Interviewer: One arginine on our target, a DUF5659 domain-containing protein from Thermodesulfobacteriota, is met by both chains of the starting antibody Fv.

The target is: MEPQWLYTQLSIVAERLGIALLETNLKHEKPPVKSGICKIGRRYIVITDRQDPIEKRIDLLASCLKLHDLNHVYLLPKIRDFLDRQ

The starting Fv is: VH: QVQLKQSGAELVRPGASVKLSCKASGYTFTRDIMNWLKKRPGQGLEWIARISPSNGISYYNENFKDKATLTAEKSSSNVYMQLSSLTSEDSAVYFCAREYFDLDRKIYFGLDVWGTGTTVTVSS VL: DIVMTQSQKFMSTSGGDRVSITCKTSQNVYSEVAWFQQKPGQSPKLLIYSASKRFTGVSDRFTGSGSGTEFIFTISYAQSEDLADYFCHQNGGEPLTFGAGTKLELK

Here is the predicted structure of the unmutated complex.
């Protein structure tokens, strides 16, 4: 499964769930800031570093998606299989 | 000094479209979420939508998904909101507001800086 | 949608008194409530975030309390520069929602 395609598909799912996705260059911060997931009440913000390997960004986004009830969300079969294995 | 400068007042006809702008300065534009809100007299503010300027991903209040479209232009640090198919119900003051999360301290401040508002008047 | 209710549309002060404004929410919003001050012709100003924390530079005369579904904003010693609209806001759920506001007036 092509990593950029997977990241794009996960980003689409995140958008439909109302997850805010921030993609910025975190290593330019002083002090440097780590990527992560923030929960604010029922809301989520995923903060990714554009300079991280795509696999790390995929794992971060997938971990946020798994915090949601996905049983009533349409997912492509390959995406559902990927998230179930995480 | 974080500032959000909004475009000037608009007088428009029913059925037309209008594009409002919000120029950010004093912070890294792509780091923070931008929101748009509607204020009519005698009513509370209504949240329209938010955009992540880093990637252009937006999330809309269901009541506005067929009315508003958000875009961001990183090169100018501008966020835009287009309002379509205008009616008298769209006459309001529209605000942009930065949603600020302090990444270093991991503190969520919320809508900490607002623009001064753009008045849109839809004439009959 | 989470409804934010401010039952008092207007409040009066003679100056120097304590003013309290209540905001009730239709659903649990944990501590994800903010309070704003807005003067005529100006942008809203964030005063309180996370129910009880003062934003940078905000006078200690402004306090917030509450959690869940009931929140209180208090001005401990009201001054003439405090005459404004005050409204609550929840950011714990989408869509983001706001109270209709309470106008603090001089008696």
């Amino acid at each position: 499964m092509e990593p950029q395609w997977l990241y794009t598909q996960l980003s689409i799912v995140a958008e439909r769930l109302g997850i805010a996705l921030l993609e910025t260059n975190l290593k330019h911060e002083k002090p440097p800031v780590k990527s992560g997931i923030c929960k604010i009440g029922r809301r989520y913000i995923v903060i990714t570093d554009r300079q991280d390997p795509i696999e790390k960004r995929i794992d971060l986004l997938a971990s946020c998606l798994k915090l949601h009830d996905l049983n009533h969300v349409y997912l492509l079969p390959k995406i559902r299989d990927f998230l179930d294995r995480q | 000094q974080v500032q959000l400068k909004q475009s000037g007042a608009e007088l428009v006809r029913p059925g037309a479209s209008v594009k409002l702008s919000c120029k950010a300065s004093g912070y890294t534009f792509t780091r923070d979420i931008m929101n748009w809100l509607k204020k009519r007299p005698g009513q509370g503010l209504e949240w329209i939508a938010r955009i992540s300027p880093s990637n252009g991903i937006s999330y809309y209040n269901e009541n506005f998904k067929d009315k508003a479209t958000l875009t961001a232009e990183k090169s100018s640090s501008n966020v835009y909101m287009q309002l379509s198919s205008l009616t008298s119900e769209d006459s309001a003051v529209y605000f942009c507001a930065r949603e600020y999360f302090d990444l270093d301290r991991k503190i969520y401040f919320g809508l900490d800086v607002w623009g001064t508002g753009t008045t849109v008047t839809v004439s009959s | 949608d989470i409804v934010m209710t401010q039952s008092q549309k207007f409040m009066s002060t003679s100056g120097g008194d304590r003013v309290s404004i209540t905001c009730k929410t239709s659903q649990n919003v944990y501590s994800e409530v903010a309070w704003f001050q807005q003067k005529p012709g100006q942008s809203p100003k964030l005063l309180i975030y996370s129910a009880s924390k003062r934003f940078t530079g905000v006078s200690d005369r402004f306090t917030g309390s509450g959690s869940g579904t009931e929140f209180i904003f208090t001005i401990s010693y009201a001054q003439s520069e405090d005459l404004a609209d005050y409204f609550c806001h929840q950011n714990g759920g989408e869509p983001l929602t706001f109270g209709a506001g309470t106008k603090l007036e001089l008696k």

What surrounds that arginine?

Designer: R43 sits on a strand, ringed by HC E99, HC Y108, LC N91 and LC E94, near a hydrophobic patch including the target's I40, I45 and I47. Residues marked HC or LC belong to the binder's heavy or light chain, each numbered sequentially; unmarked ones are the target's. Every structure and binding effect here is computed, not measured.

Interviewer: Take F to K at HC position 101, Y to W at LC 30 and E to K at LC 32. Would that mutant bind less well?

Designer: Yes, far less well in the prediction. HC F101 rests against C38 and I47, LC Y30 against G41 and R42, and LC E32 against I40. The mutant has no reliable placement, so I can only suspect that lysines suit this greasy surface poorly.

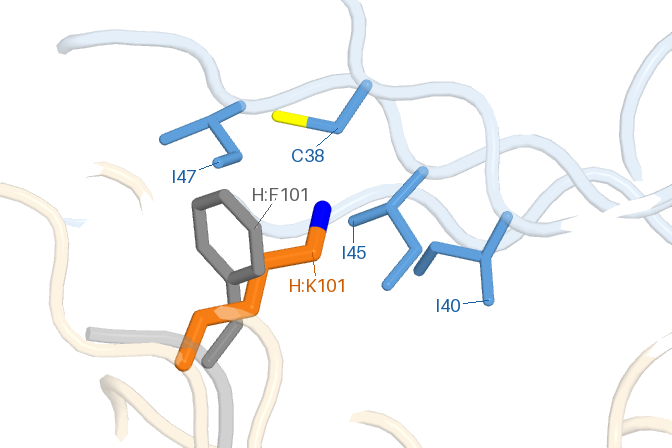
HC F101K overlaid on the earlier pose near C38, I40, I45 and I47, with the old side chain gray, the new orange and target residues blue. Throughout, dashed lines are the polar contacts of just the one model drawn; the text follows the consensus of the predictions, so the two can differ.

Interviewer: What's the binding outcome of G to Y at LC position 92?

Designer: A large predicted improvement. The glycine, in CDR-L3, offers just a backbone hydrogen bond to R42. Tyrosine keeps it and lays a ring against G41 and R42, probably covering unused loop surface. This becomes the current lead.

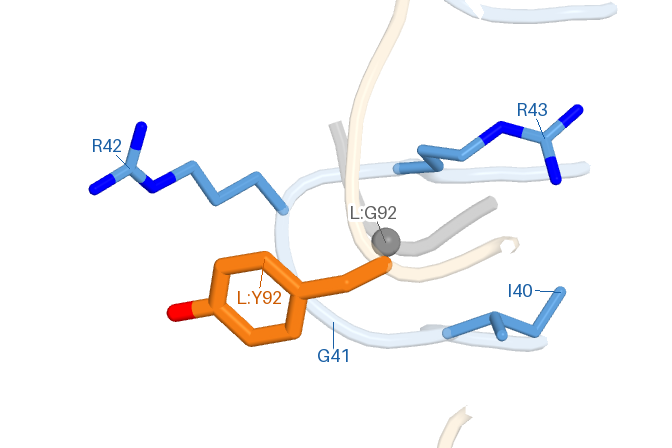
LC G92Y beside G41, R42 and R43.

Interviewer: True or false: Y to W at LC position 92 would boost affinity.

Designer: False; predicted affinity stays level. Tryptophan makes the same contacts with G41 and R42, so either ring seems sufficient. Tyrosine stays.

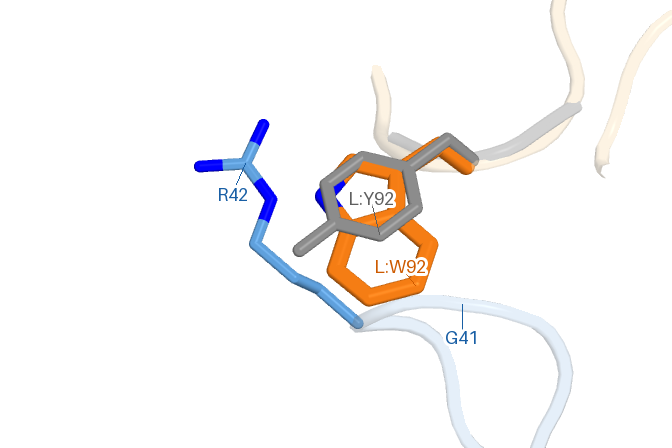
LC Y92W with G41 and R42.

Interviewer: Would ordering Y to F at HC position 108 give me a better binder?

Designer: No, a much worse one, by prediction. Both rings touch I40 from CDR-H3, but phenylalanine lacks the hydroxyl that hydrogen-bonds to R43. That bond appears important, so we keep tyrosine.

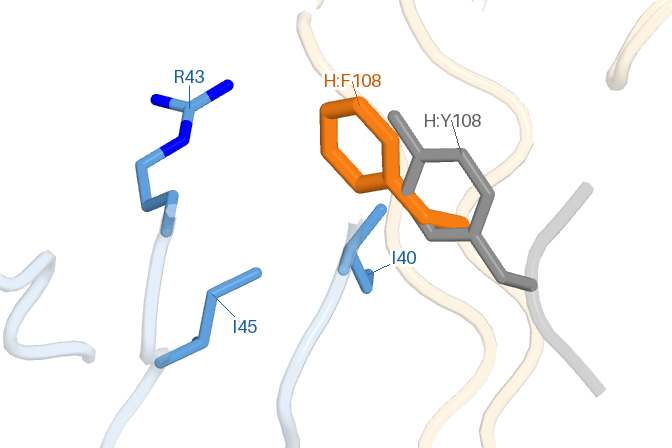
HC Y108F near I40, R43 and I45.

Interviewer: Is D to G at HC position 104, with G to R at LC 93, predicted to bind more strongly?

Designer: No, much more weakly. HC 104 only grazes the target's loop around V33 either way. LC G93 brushes R43, whereas arginine finds no lasting contact, and CDR-H1 loses its bonds to T24 and E29. Repulsion from R42 and R43 or a looser CDR-H3 could be responsible.

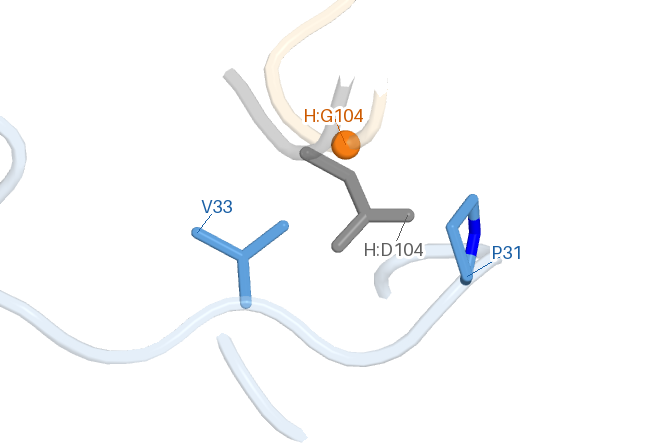
HC D104G near P31 and V33, with the old binder overlaid on the new pose.

Interviewer: Would T to S at HC position 28, with R to K at HC 50, bind less well than the current lead?

Designer: Yes, the prediction is far poorer. HC T28 hydrogen-bonds to E29, while HC R50 bonds to the G18 backbone and lies against A20. The mutant cannot be placed with confidence. Lysine may not reproduce arginine's flat, hydrogen-bonding tip, but neither replacement is isolated.

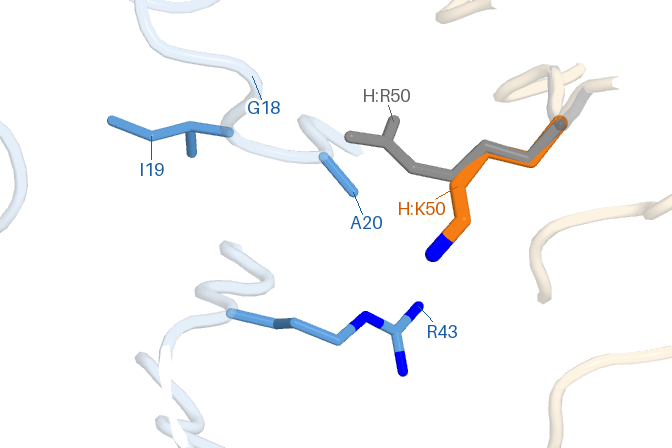
HC R50K overlaid on the earlier pose near G18, A20 and R43.

Interviewer: What comes of I to L at HC position 57, with F to I at HC 101?

Designer: A predicted improvement. In CDR-H2, leucine keeps isoleucine's contact with E15 on the helix and also reaches L21. In CDR-H3, isoleucine meets I45 where phenylalanine met C38. HC S58 also gains a backbone bond to E15, and HC R31 a salt bridge to E29. The hydrophobic fit may be closer, and both replacements enter the current lead.

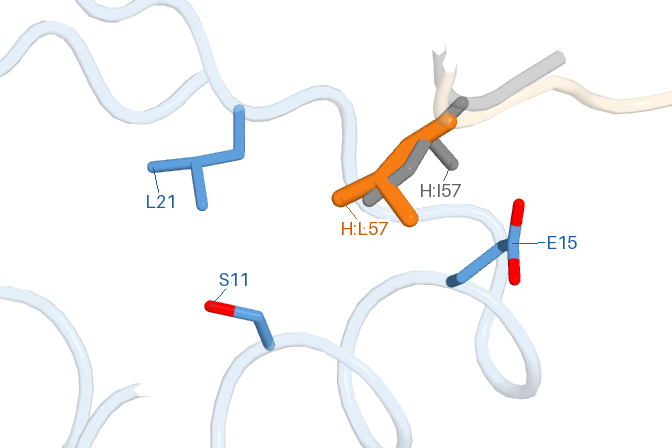
HC I57L with S11, E15 and L21.

Interviewer: True or false: L back to I at HC position 57, plus L to P at LC 96, would raise affinity.

Designer: False; predicted affinity goes down. Isoleucine gives up L21, proline loses leucine's contact with R43, and HC R50 lets go of G18 and A20. Either replacement could contribute, and both leucines stay.

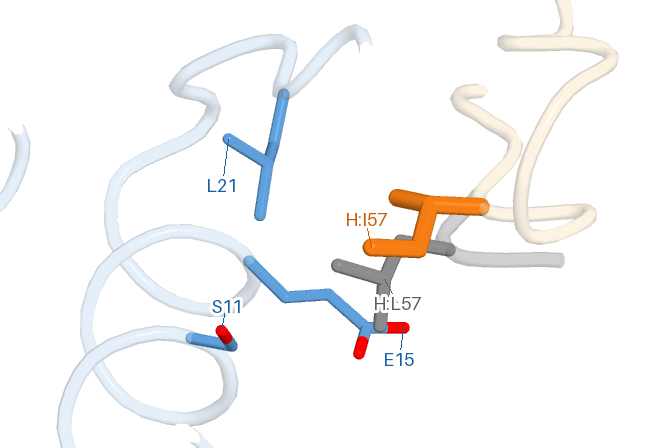
HC L57I with S11, E15 and L21.

Interviewer: Would ordering S to P at HC position 54 get me a better binder?

Designer: No, a worse one is expected. Serine hydrogen-bonds to the backbone of E23, on a strand. Proline still touches E23 but has no donor, which plausibly explains the drop.

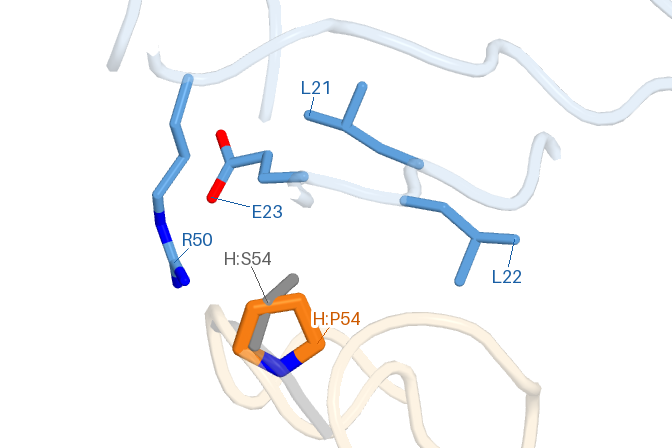
HC S54P near L21, L22 and E23.

Interviewer: Are D to A at HC position 32, N to S at LC 91 and G to D at LC 93 together predicted to strengthen binding?

Designer: Yes, it appears stronger. HC 32 still only skims L22, and LC 91 keeps its backbone bond to R43. Where glycine hardly made contact, LC D93 lies against R42 and forms a salt bridge. That charge pairing is the likeliest reason, though it isn't isolated. All three join the current lead.

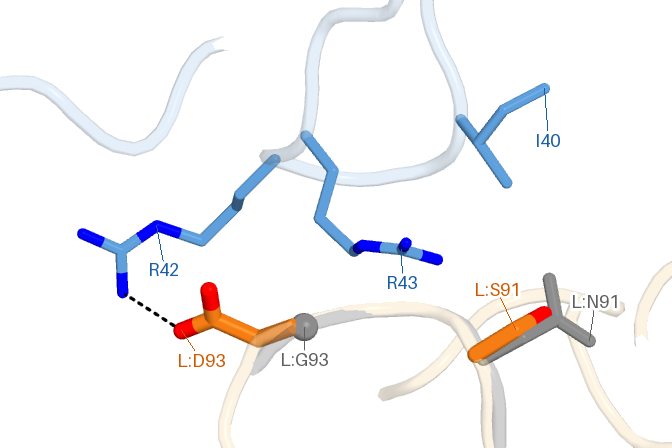
LC G93D and LC N91S near I40, R42 and R43.

Interviewer: Would E to Q at LC position 94 bind less well?

Designer: No, about as well in the model. Glutamine loses the salt bridge to R43 but stays against it and bonds to the G18 backbone, perhaps an even trade. We keep glutamate.

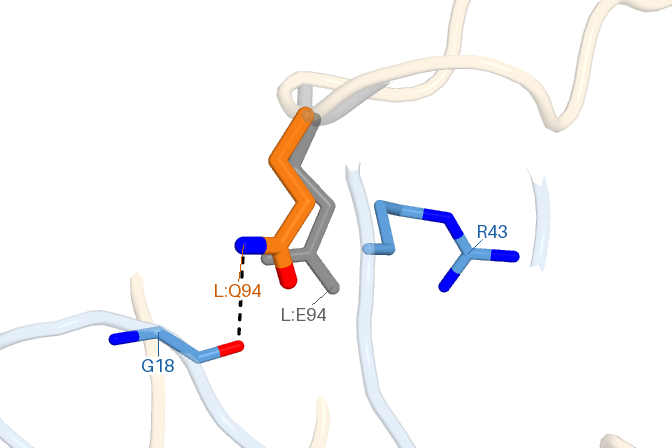
LC E94Q with G18 and R43.

Interviewer: What's the outcome of E to S at LC position 32, with S to Q at LC 91?

Designer: No meaningful predicted shift. LC 32 is marginal near G41 either way. Glutamine at LC 91 loses the backbone bond to R43 and merely brushes it, suggesting that bond is dispensable. The current lead stands.

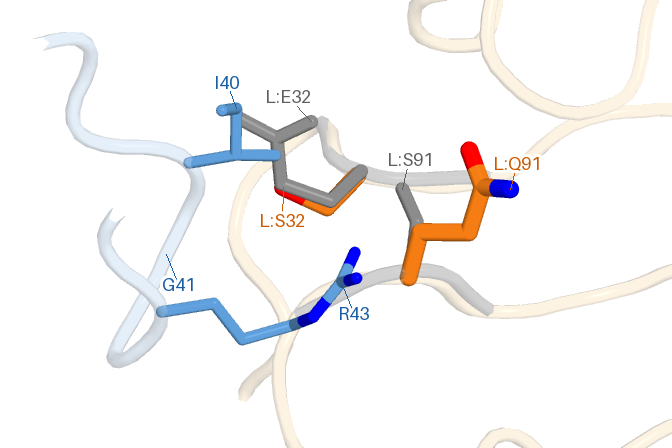
LC S91Q and LC E32S near I40, G41 and R43.

Interviewer: True or false: T to Y at HC position 30, R to Y at HC 31 and D to E at LC 93 would boost affinity.

Designer: False; computed affinity falls. In CDR-H1, HC 30 loses its hydrogen bond to T24, and HC 31 trades its E29 salt bridge for packing and hydrogen bonds around T24, N25 and E29. LC E93 still pairs with R42 but no longer nestles against it. The new contacts apparently don't repay those losses.

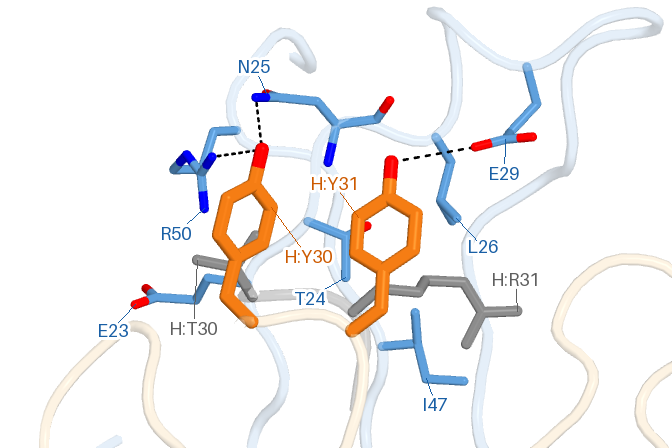
HC R31Y and HC T30Y near T24, N25 and E29.

Interviewer: Would I get a better binder from T to R at HC position 30, I to R at HC 33 and S to T at HC 54?

Designer: No, a far worse one is predicted. HC 30 leaves T24 and approaches the target's R50. HC 33 gives up L22 and I45 and puts its charge near R43, while HC 54 loses its hydrogen bonds to E23. The pose shifts, plausibly from repulsion and lost hydrophobic contact together.

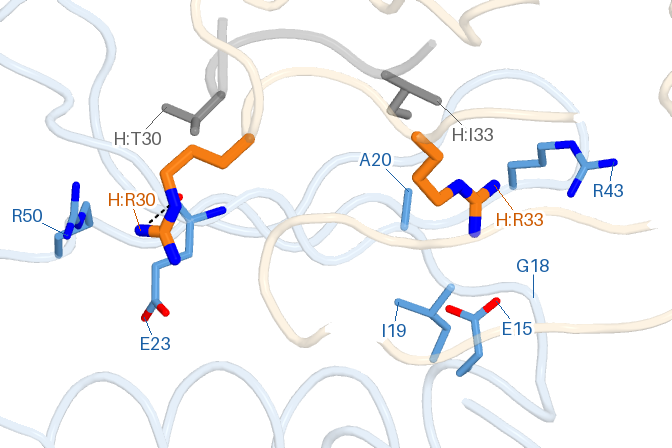
HC T30R and HC I33R near A20, E23, R43 and the target's R50.

Interviewer: Is L to Y at HC position 103, with E to Y at LC 32, predicted to bind more strongly?

Designer: No, it appears comparable. HC Y103 adds C38 to leucine's contacts with V33 and I47. LC Y32 turns a glancing touch into packing against I40 and G41, with a bond to the G41 backbone. HC I101 loses I45, however, which may offset that. Neither is kept.

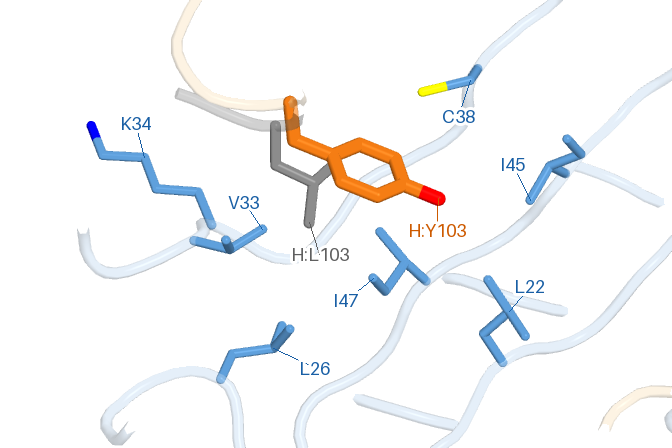
HC L103Y near V33, C38 and I47.

Interviewer: Would I to F at HC position 33, with R to Q at HC 50, bind less well?

Designer: Yes, predicted binding is much weaker. Phenylalanine keeps A20, L22 and I45 and adds L21, but glutamine loses the G18 bond and scarcely reaches A20. I suspect arginine's contacts outweigh its awkward closeness to R43, though the larger ring could also be at fault.

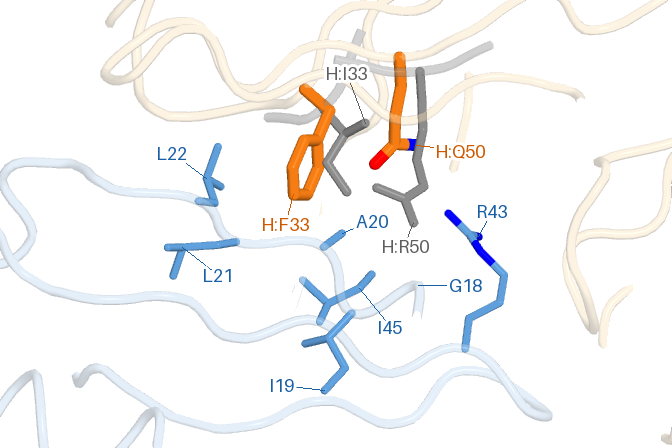
HC I33F and HC R50Q near G18, A20, L22 and R43.

Interviewer: What results from A to V at HC position 32, with S to W at HC 52?

Designer: A large predicted reduction. Valine loses alanine's faint contact with L22. Tryptophan swaps serine's bond to the L21 backbone for contact with A20, L22 and I45, the surface HC I33 covers. The pose moves and CDR-H1 loses its bonds to T24 and E29, which suggests crowding.

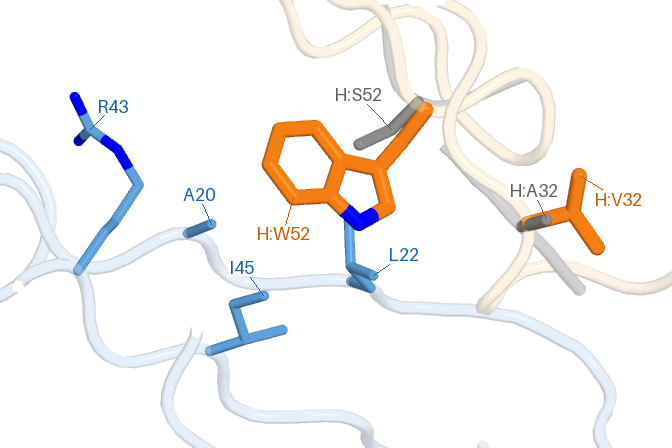
HC S52W and HC A32V near A20, L22 and I45, with the old binder overlaid on the new pose.

Interviewer: True or false: G to S at HC position 56 would increase affinity.

Designer: False; modelled affinity is about unchanged. Both residues only graze E15 from CDR-H2, so the hydroxyl seems to add little. Glycine stays.

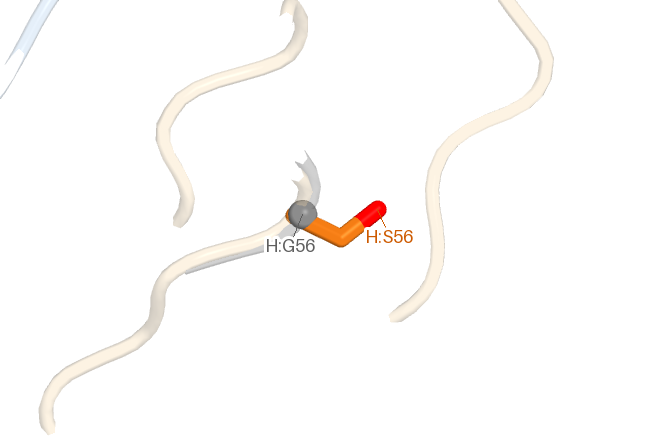
HC G56S, with no target residue close enough to be drawn.

Interviewer: Which design comes out best?

Designer: The one with HC A32, L57 and I101 and LC S91, Y92 and D93. It is predicted to bind far better than the start, with a confidently modelled interface.

Its sequence is: VH: QVQLKQSGAELVRPGASVKLSCKASGYTFTRAIMNWLKKRPGQGLEWIARISPSNGLSYYNENFKDKATLTAEKSSSNVYMQLSSLTSEDSAVYFCAREYIDLDRKIYFGLDVWGTGTTVTVSS VL: DIVMTQSQKFMSTSGGDRVSITCKTSQNVYSEVAWFQQKPGQSPKLLIYSASKRFTGVSDRFTGSGSGTEFIFTISYAQSEDLADYFCHQSYDEPLTFGAGTKLELK

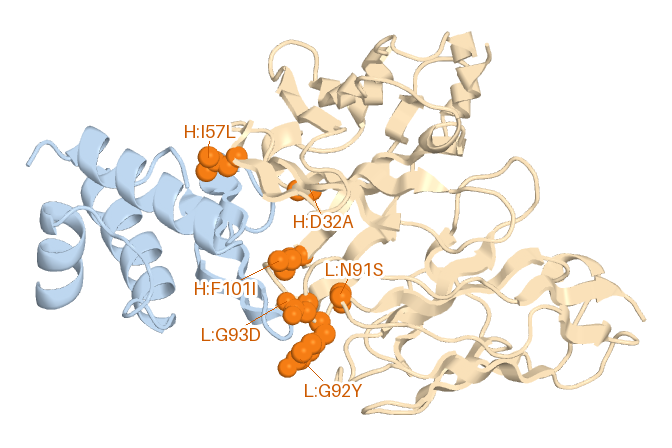
The final complex, with the target pale blue, the binder pale orange and side chains that differ from the start as orange spheres.

Interviewer: So what does this target want from a binder?

Designer: Around R42 and R43, the predictions most clearly favor an aromatic ring at LC 92 and the tyrosine hydroxyl at HC 108. The best design also pairs LC D93 with R42 and sets HC E99 and LC L96 against R43, while LC 91 and 94 tolerate glutamine.

On the nonpolar surface, they favor hydrophobic side chains at HC 33, 57, 101 and 103. Along the backbone from G18 to E23, they favor arginine at HC 50 and small hydrogen-bonding serines at HC 52 and 54, with HC T30 and R31 holding T24 and E29 beyond. Though much of the evidence comes from combined replacements, they argue against new positive charges near the target's arginines or hydrophobic patch, proline at HC 54, and bulk at HC 52.